Nanobody substitutions at a helical face of an Aquimarina DUF4375 protein

The surface covered by this nanobody (VHH) was a mostly helical face of a DUF4375 domain-containing protein from Aquimarina, with acidic side chains scattered among aromatic and other nonpolar ones. All structures and binding outcomes here came from computation rather than experiment.

Target sequence: MSISDLDQKWFDFTGQYVDKLNQNNGDWSQLTKEEQELAALWRLEMDVHNGGFLQFFTNWGIDCYEHAIRCLKKIGAKKSLDIIRSSFTVIDKYKEDKRLKAYFDLYKLISEDDHTQLDLLDNQYWELPDNIQELTFRVYQVR

Starting binder: QVQLVESGGGLVQPGRSLRLSCAASGYTGEPKRMAWYRQAPGKQRELVASIKDDSHIYYADSVKGRFTISRDNGKNTVYLQMNSLKPEDTAVYYCNVGTRFYWGQGTQVTVSS

A model of the two together, with the target as the first chain:
């Protein structure tokens, strides 16, 4: 089975729970705990590999982050978990900034030093430190 | 459905050059990040280079100064110019567009005398 086939299987498996979330108008409470975890993992992987942690947080916010870190912990993706927690520490500095009206404002508020830190964390995550698809299959039942 | 097709691999002598290309099809928009990864036998995939739509470029230390990534947004195509090739560069090279899901089938690069 090629790398492409494994990635397709993972995408289809996790993506069904994003579909369920979307069918429920983005309401996480309509999903079970495991469905939340897998939907958030899909969101994390799609956004971070496209535009980095800043894209992920600005698009999906803290609720998605909390479901995603629960998932990473459950599957044992320790290196990836450490990296995203570090990225959250950078983002969390801005939670009391009065200029932060919506997550999208982070793009304009992030200092140059913090942007550089996020870039470094993005690169660490992009190095693929954990085999997330294999860990996902190991922990969640795959049909 | 997004599909990625890598091309340009081959067998070359050390010190020579190759140019890889990867065409993406099935996209409804323009991907923000495109990247090249490689996998040598018995090793994990490693990031070689990436380029974002805002022109930020990353290179792995092992290829800095020798490899150049570029993109043609009009064709949804990413390129890797590989100069001064070394035996250590021998691997299957994969392009990646925006997510781990959008991997190509890979193109073999072999650098040996």
């Amino acid at each position: 089975m090629s790398i492409s086939d494994l990635d397709q299987k993972w995408f289809d498996f996790t993506g069904q729970y994003v579909d369920k979330l979307n069918q429920n108008n983005g309401d996480w409470s309509q999903l079970t705990k495991e469905e939340q975890e897998l939907a958030a993992l899909w969101r994390l992987e799609m956004d971070v590999h496209n535009g980095g942690f800043l894209q992920f947080f600005t698009n999906w916010g803290i609720d998605c982050y909390e479901h995603a870190i629960r998932c990473l912990k459950k599957i044992g993706a320790k290196k990836s978990l450490d990296i995203i927690r570090s990225s959250f520490t950078v983002i969390d500095k801005y939670k009391e900034d009065k200029r932060l009206k919506a997550y999208f404002d982070l793009y304009k508020l992030i200092s140059e030093d913090d942007h550089t830190q996020l870039d470094l964390l993005d690169n660490q995550y992009w190095e693929l430190p954990d085999n997330i698809q294999e860990l996902t299959f190991r922990v969640y039942q795959v049909r | 459905q997004v599909q990625l097709v890598e091309s340009g691999g081959g067998l070359v002598q050390p010190g020579r050059s190759l140019r890889l290309s990867c065409a993406a099809s099935g996209y409804t928009g323009e991907p923000k990040r495109m990247a090249w990864y490689r996998q040598a036998p018995g090793k994990q995939r490693e990031l070689v280079a990436s380029i974002k739509d805002d022109s930020h470029i990353y290179y792995a230390d092992s290829v800095k100064g020798r490899f150049t990534i570029s993109r043609d947004n009009g064709k949804n195509t990413v390129y890797l110019q590989m100069n001064s090739l070394k035996p250590e560069d021998t691997a299957v090279y994969y392009c990646n567009v925006g997510t781990r899901f959008y991997w190509g089938q890979g193109t073999q690069v072999t650098v040996s005398s």

Numbering runs sequentially along each chain and follows no antibody scheme. At the start, the binder's CDR1 lay by target H49, N50 and W126, its CDR2 by N123, W126 and E127, and its CDR3 by Q8, F11, E45, M46 and H49. Framework residues also took part. Each variant was built on the baseline, meaning the best design up to that point.

1. K32G removed a CDR1 lysine that rested against target N50 and hydrogen-bonded to it through the backbone. Against the starting design, the variant won on predicted affinity and became the baseline. The glycine only grazed N50, binder K52 gained contact with target G51, and binder G98 lost its backbone-to-backbone bond with N50. These contacts did not explain the gain, though a flexible glycine may have let the loop settle more comfortably.

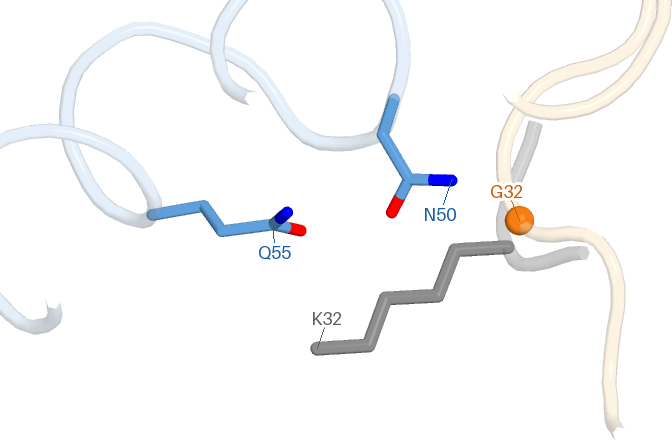
K32G near target N50 and Q55, with the old side chain in gray, the new one in orange and target residues in blue. Only one of the repeated predictions is pictured each time, with dashes for its possible hydrogen bonds; the discussion ignores those that don't recur across predictions.

2. Y58Q replaced a CDR2 tyrosine that lay against target N123 and E127 and hydrogen-bonded to E127. Predicted binding suffered badly, and the binder could not be placed reliably. Glutamine can also form hydrogen bonds, so the missing ingredient was probably the ring, which offers a broad surface and holds its hydroxyl in position.

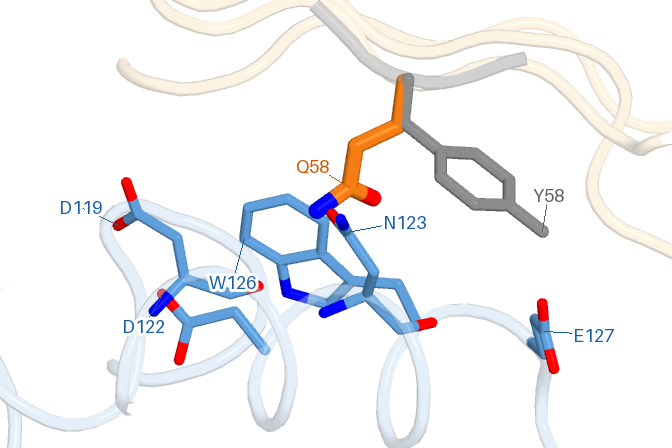
Y58Q overlaid on the earlier design's pose, near target N123, W126 and E127.

3. Y58L+F101N changed the same tyrosine along with a CDR3 phenylalanine that touched target D7, F11 and M46. Carrying both, the binder was probably much weaker than the baseline, and no dependable arrangement emerged. Leucine lacks tyrosine's ring and hydroxyl, while asparagine is a poor match for nonpolar neighbours. Either could have been responsible.

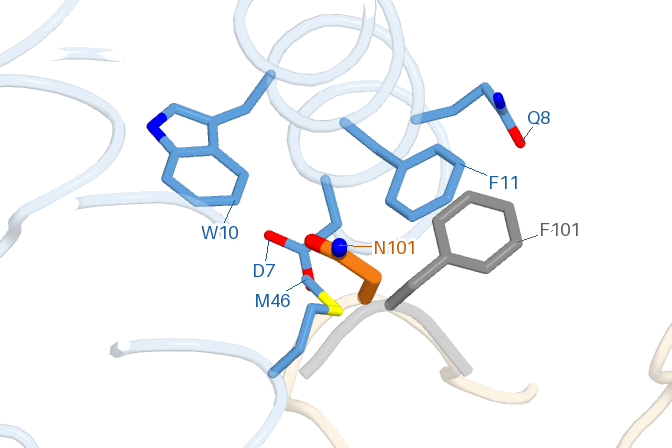
F101N overlaid on the earlier design's pose, near target D7, F11 and M46.

4. R33Y+Y58G removed the side chain facing target N123 and E127 and replaced a CDR1 arginine that lay against target N50 and W126, with a backbone-to-backbone hydrogen bond to N50. The variant was predicted to be a far worse binder, with an uncertain position on the target. Losing Y58 may have been enough, so this said little about R33 itself.

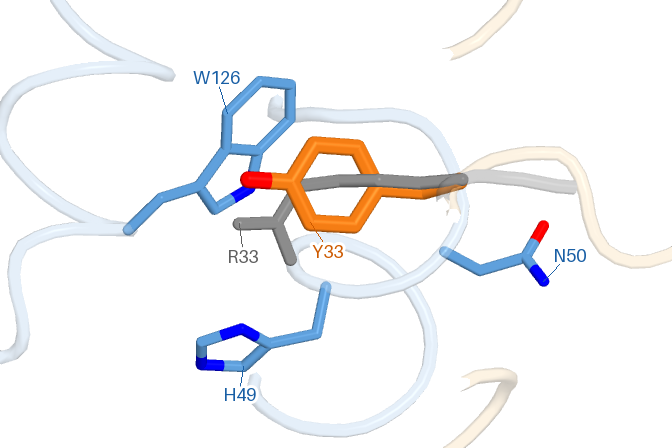
R33Y overlaid on the earlier design's pose, near target H49, N50 and W126.

5. F101V put a small branched side chain in place of the ring touching target D7, F11 and M46. According to the model, it likely had little effect on binding, and the baseline stayed. Valine kept the D7 and F11 contacts and lost M46. A modest nonpolar group was apparently enough here.

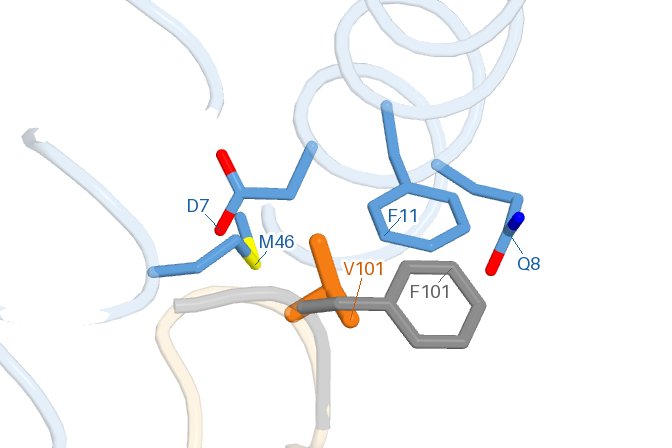
F101V with target D7, Q8, F11 and M46.

6. H56R+G98L changed a CDR2 histidine lying against target D119 and W126, and a CDR3 glycine whose backbone hydrogen-bonded to target N50. If both were made, binding would probably be compromised. Yet the arginine formed salt bridges with target E112 and D119 and a hydrogen bond to H115, and the leucine bonded backbone to backbone with N50. Binder S50 and K52 gained contact with target W126, and K52 paired with target D122. On the other hand, position 56 left W126, K52 left target G51, and binder W103 lost its hydrogen bond to target D7. The new charge pairs may have come at the cost of overall fit.

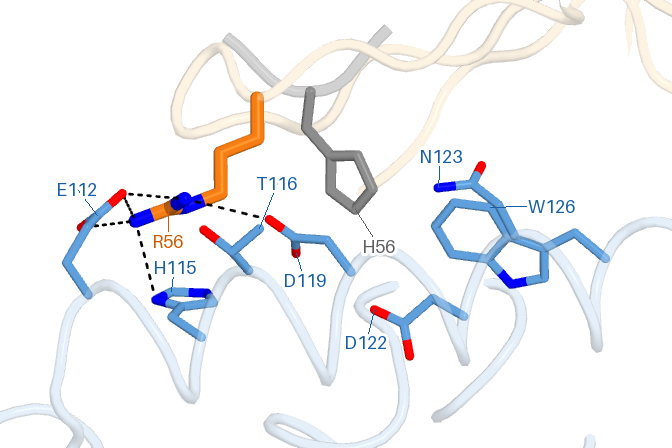
H56R with target E112, H115, D119 and W126.

7. R33W changed only the arginine beside target N50 and W126. Against the baseline, it lost heavily on predicted affinity, and its placement was unreliable. This isolated position 33 as sensitive. A rigid, bulky indole probably could not fit where the slender, flexible arginine did, and it also removed a positive charge facing an acidic target.

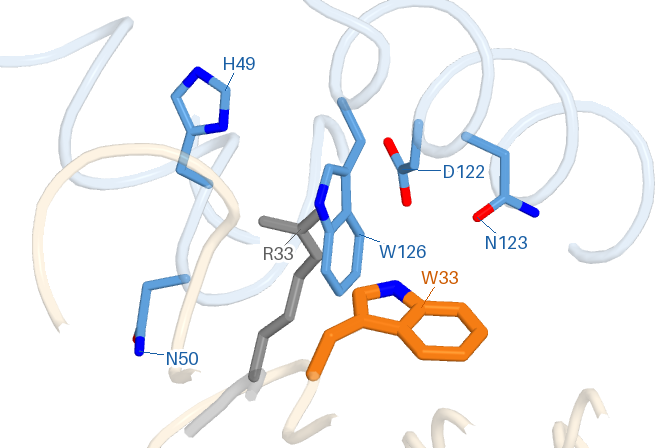
R33W with target H49, N50 and W126.

8. R100K altered a CDR3 arginine that formed salt bridges with target D7 and E45, lay against H49 and hydrogen-bonded to Q133. Modelled binding suffered. Lysine kept the E45, H49 and Q133 interactions but lost the bridge to D7. Charge alone was evidently insufficient, and arginine's broad, flat tip probably spanned this site better.

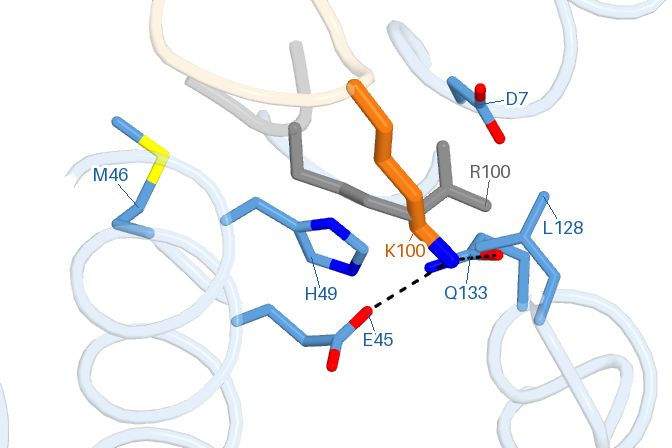
R100K with target D7, E45, H49 and Q133.

9. R33L+G98S changed two binder residues whose backbones hydrogen-bonded to target N50, the arginine also touching target W126. With this pair, the binder was probably far weaker than the baseline, and the model found no trustworthy placement. Leucine lacks arginine's reach and charge, and serine restricts the backbone more than glycine does, but their effects could not be separated.

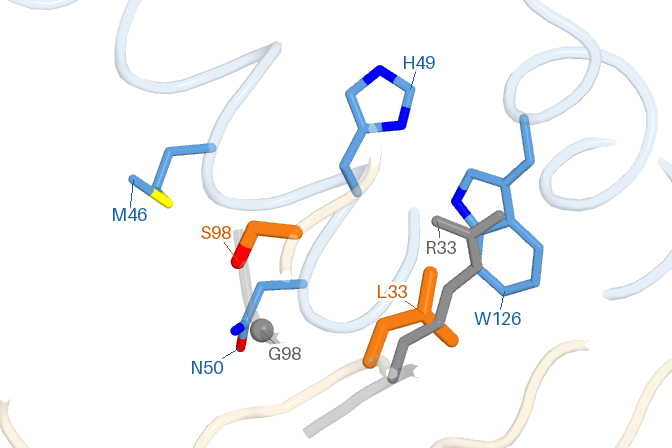
R33L+G98S with target M46, H49, N50 and W126.

10. G32Q+R100Q replaced the glycine grazing target N50 and the arginine engaging target D7, E45, H49 and Q133. The variant was a worse predicted binder than the baseline. Binder Q32 regained the N50 contacts that the original lysine had made, while binder K52 lost target G51. Q100 kept only H49. Giving up its polar interactions without adding nonpolar surface was a plausible cause, although undoing the glycine may also have hurt.

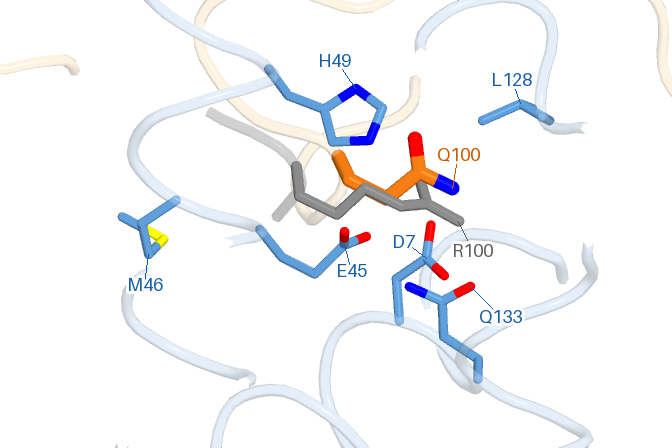
R100Q with target D7, E45, H49 and Q133.

11. G98N added a side chain to the glycine whose backbone bonded to target N50. By the model's account, this likely diminished binding. The hydrogen bond disappeared, and the asparagine merely brushed target M46 and N50. A side chain here probably shifted the CDR3 backbone away from its preferred approach.

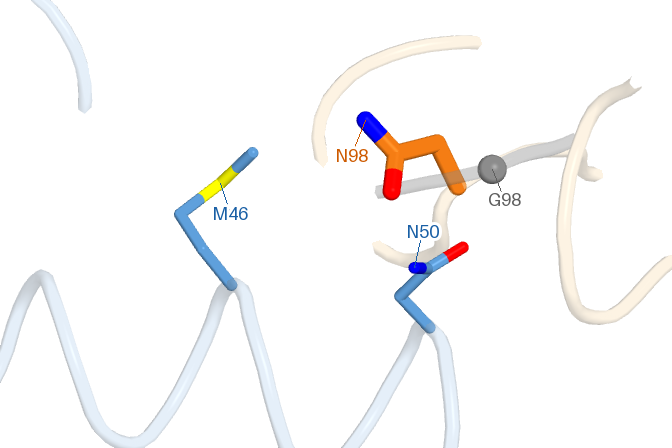
G98N with target M46 and N50.

12. G98N+R100P combined that substitution with a proline in place of the arginine contacting target D7, E45, H49 and Q133. If these were made, binding would probably be severely compromised, and the modelled complex had no convincing geometry. Since G98N alone cost less, proline likely added damage by removing the long side chain and constraining the loop.

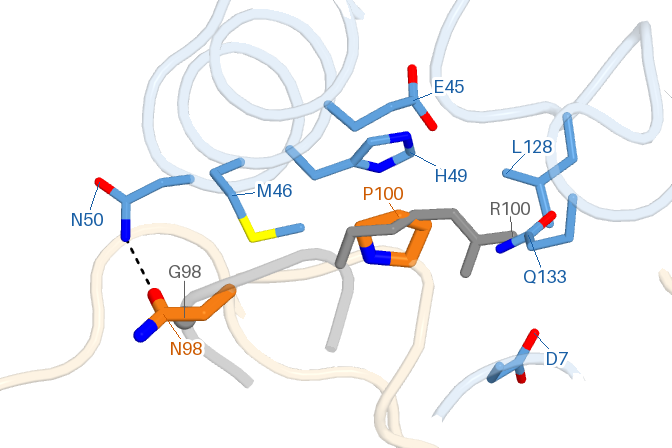
G98N+R100P with target D7, E45, M46, H49 and N50.

13. T99I+F101I changed a CDR3 threonine touching target M46 and the phenylalanine touching target D7, F11 and M46. The variant lost to the baseline on predicted affinity. I99 still met M46, but I101 kept only F11. Binder K52 gained a salt bridge with target D122 and contact with W126, and binder R100 settled against target Q133. Valine had been tolerated at 101, so a simple need for a ring was an unlikely explanation, and the contacts left the cause unclear.

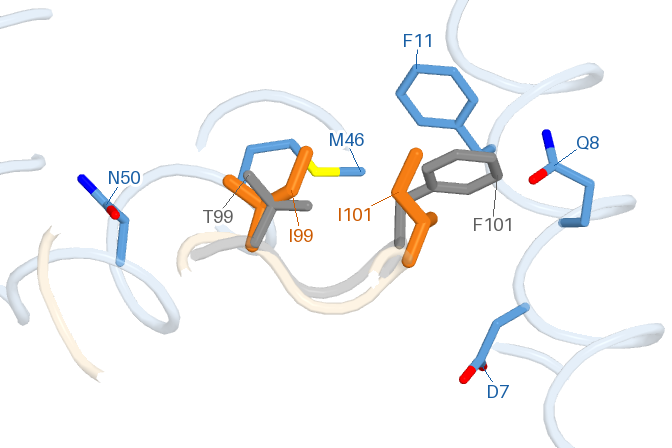
T99I+F101I with target D7, F11, M46 and N50.

14. T28D+R100F+F101Y changed a CDR1 threonine with no lasting target contact, the arginine bridging target D7 and E45, and the phenylalanine by target D7, F11 and M46. Predicted binding improved, and all three were carried into the new baseline. D28 made no steady contact either. F100 gave up the salt bridges and lay against target D7, F11, H49 and L128, while Y101 touched target Q8 and F11 and hydrogen-bonded to D12. A large, flat ring at 100 may have traded exposed charge pairs for buried nonpolar surface, but no substitution was tested alone.

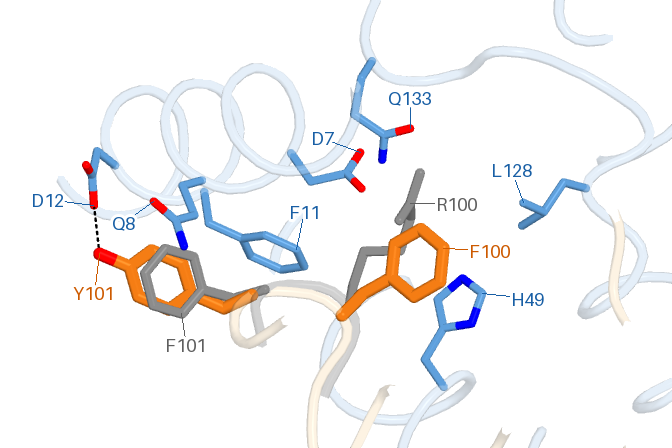
R100F+F101Y with target D7, Q8, F11, D12, H49 and L128.

15. D53N+Y102I changed a CDR2 aspartate and a CDR3 tyrosine, neither in steady contact with the target. Carrying them, the binder was probably stronger than the baseline, and this variant took its place. Neither new residue made a lasting contact, and binder F100 lost its contact with target F11. The contacts did not account for the gain. Less negative charge near an acidic surface, or a change in loop shape, were possibilities.

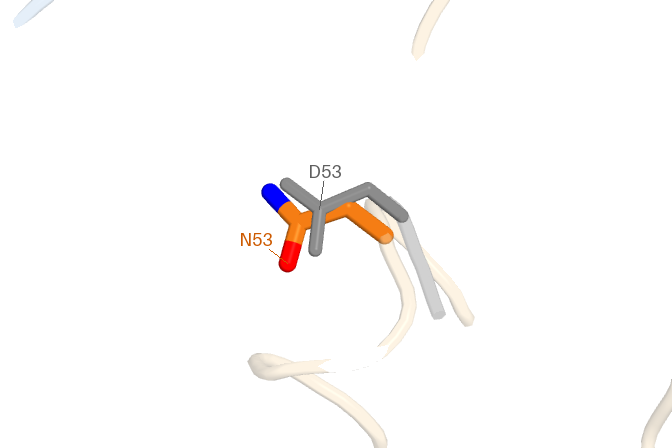
D53N, with no target residue close enough to be drawn.

16. G98I+Y101F replaced the glycine bonded to target N50 and the tyrosine, which in this baseline lay against target F11 and M46. The variant was modelled as a far worse binder. I98 touched target H49 and N50 without the hydrogen bond, and F101 moved from F11 to target E45, M46 and H49. Phenylalanine had served at 101 earlier, so the branched isoleucine displacing the loop was the likelier cause, though it was not isolated.

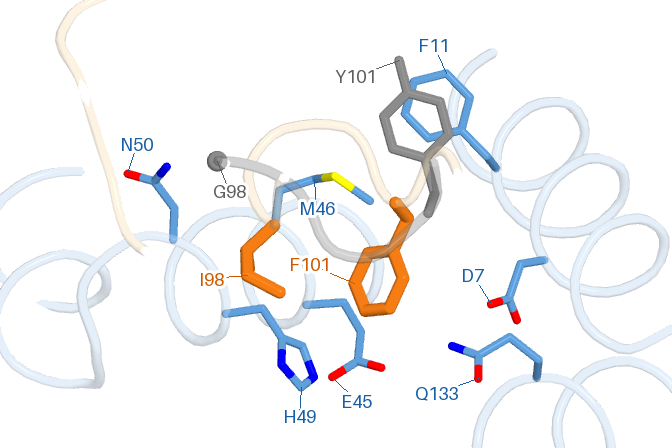
G98I+Y101F with target F11, E45, M46, H49 and N50.

17. H56S+F100H+Y101F changed three binder residues. H56 hydrogen-bonded to target D119 and N123 and lay against D119, D122 and W126, while F100 touched target H49 and L128, and Y101 touched target F11 and M46. The model indicated that the combination likely diminished binding sharply. S56 had no steady contact, H100 only skimmed M46, and F101 shifted to M46 and Q133. Binder R45 and K52 also lost target L128 and G51, respectively. Serine was probably too short, and histidine at 100 too small and polar, so both the CDR2 and CDR3 contacts may have loosened at once.

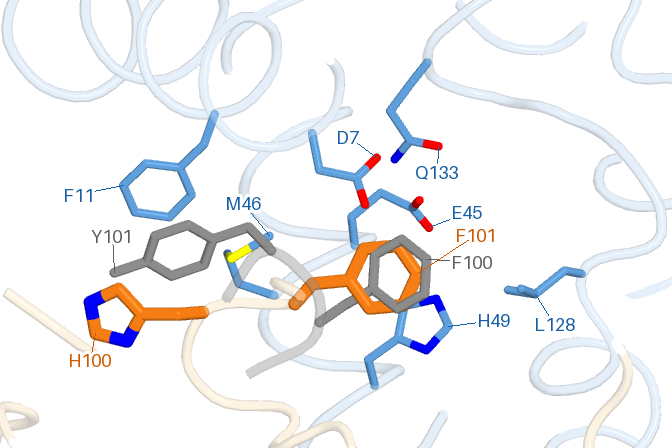
F100H+Y101F with target F11, M46, H49, L128 and Q133.

18. R33D reversed the charge of the arginine that lay against target H49, N50 and W126 and hydrogen-bonded to the backbones of H49 and N50. If it were made, binding would probably be badly compromised, and no credible docking arrangement emerged. Aspartate is too short to cover that surface, cannot donate side-chain hydrogen bonds, and was likely repelled by the acidic target.

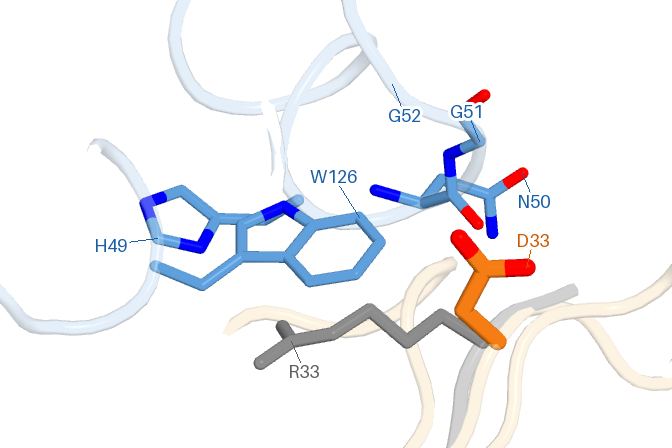
R33D overlaid on the earlier design's pose, near target H49, N50 and W126.

The best design was variant 15, carrying T28D+K32G+D53N+R100F+F101Y+Y102I. It was predicted to bind far better than the starting design, with moderate confidence in the modelled interface.

Final binder: QVQLVESGGGLVQPGRSLRLSCAASGYDGEPGRMAWYRQAPGKQRELVASIKNDSHIYYADSVKGRFTISRDNGKNTVYLQMNSLKPEDTAVYYCNVGTFYIWGQGTQVTVSS

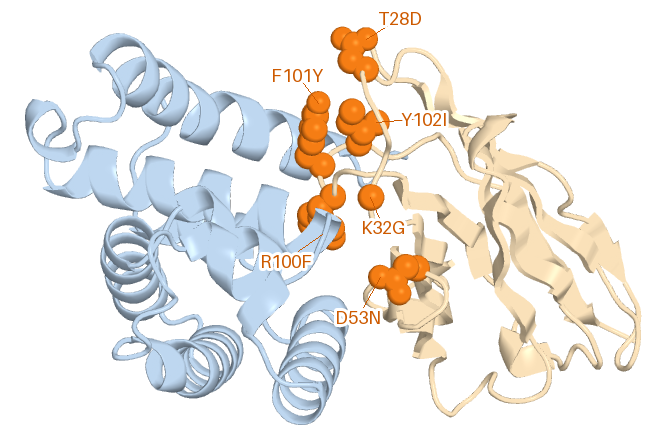
The whole final complex, with the target in pale blue, the binder in pale orange and side chains that differ from the start as orange spheres.

The predictions favored a binder that wrapped around target H49, N50 and W126. The clearest preferences were a long, flexible arginine at binder position 33, a tyrosine at 58 with its ring and hydroxyl facing target N123 and E127, and a glycine at 98 to bring the backbone up to N50. Glycine also beat lysine at 32. Histidine at 56 suited the target's D119 to W126 stretch, although it was only changed in combinations.

In CDR3, they favored a large, flat side chain at 100 against target H49 and L128, with phenylalanine in the best design. Position 101 wanted nonpolar surface against target F11, supplied by phenylalanine, valine or tyrosine. The rest of the modelled interface was never varied: binder K52 paired with target D122, framework Y37 and L47 met target W126 to L128, and framework R45, Y94 and W103 covered target I3 to D7.

The changes to avoid, by these predictions, were replacing R33 or Y58, adding a side chain at 98, and putting a smaller polar residue or proline at 100. Extra salt bridges were no guarantee of better predicted binding, even on this acidic surface.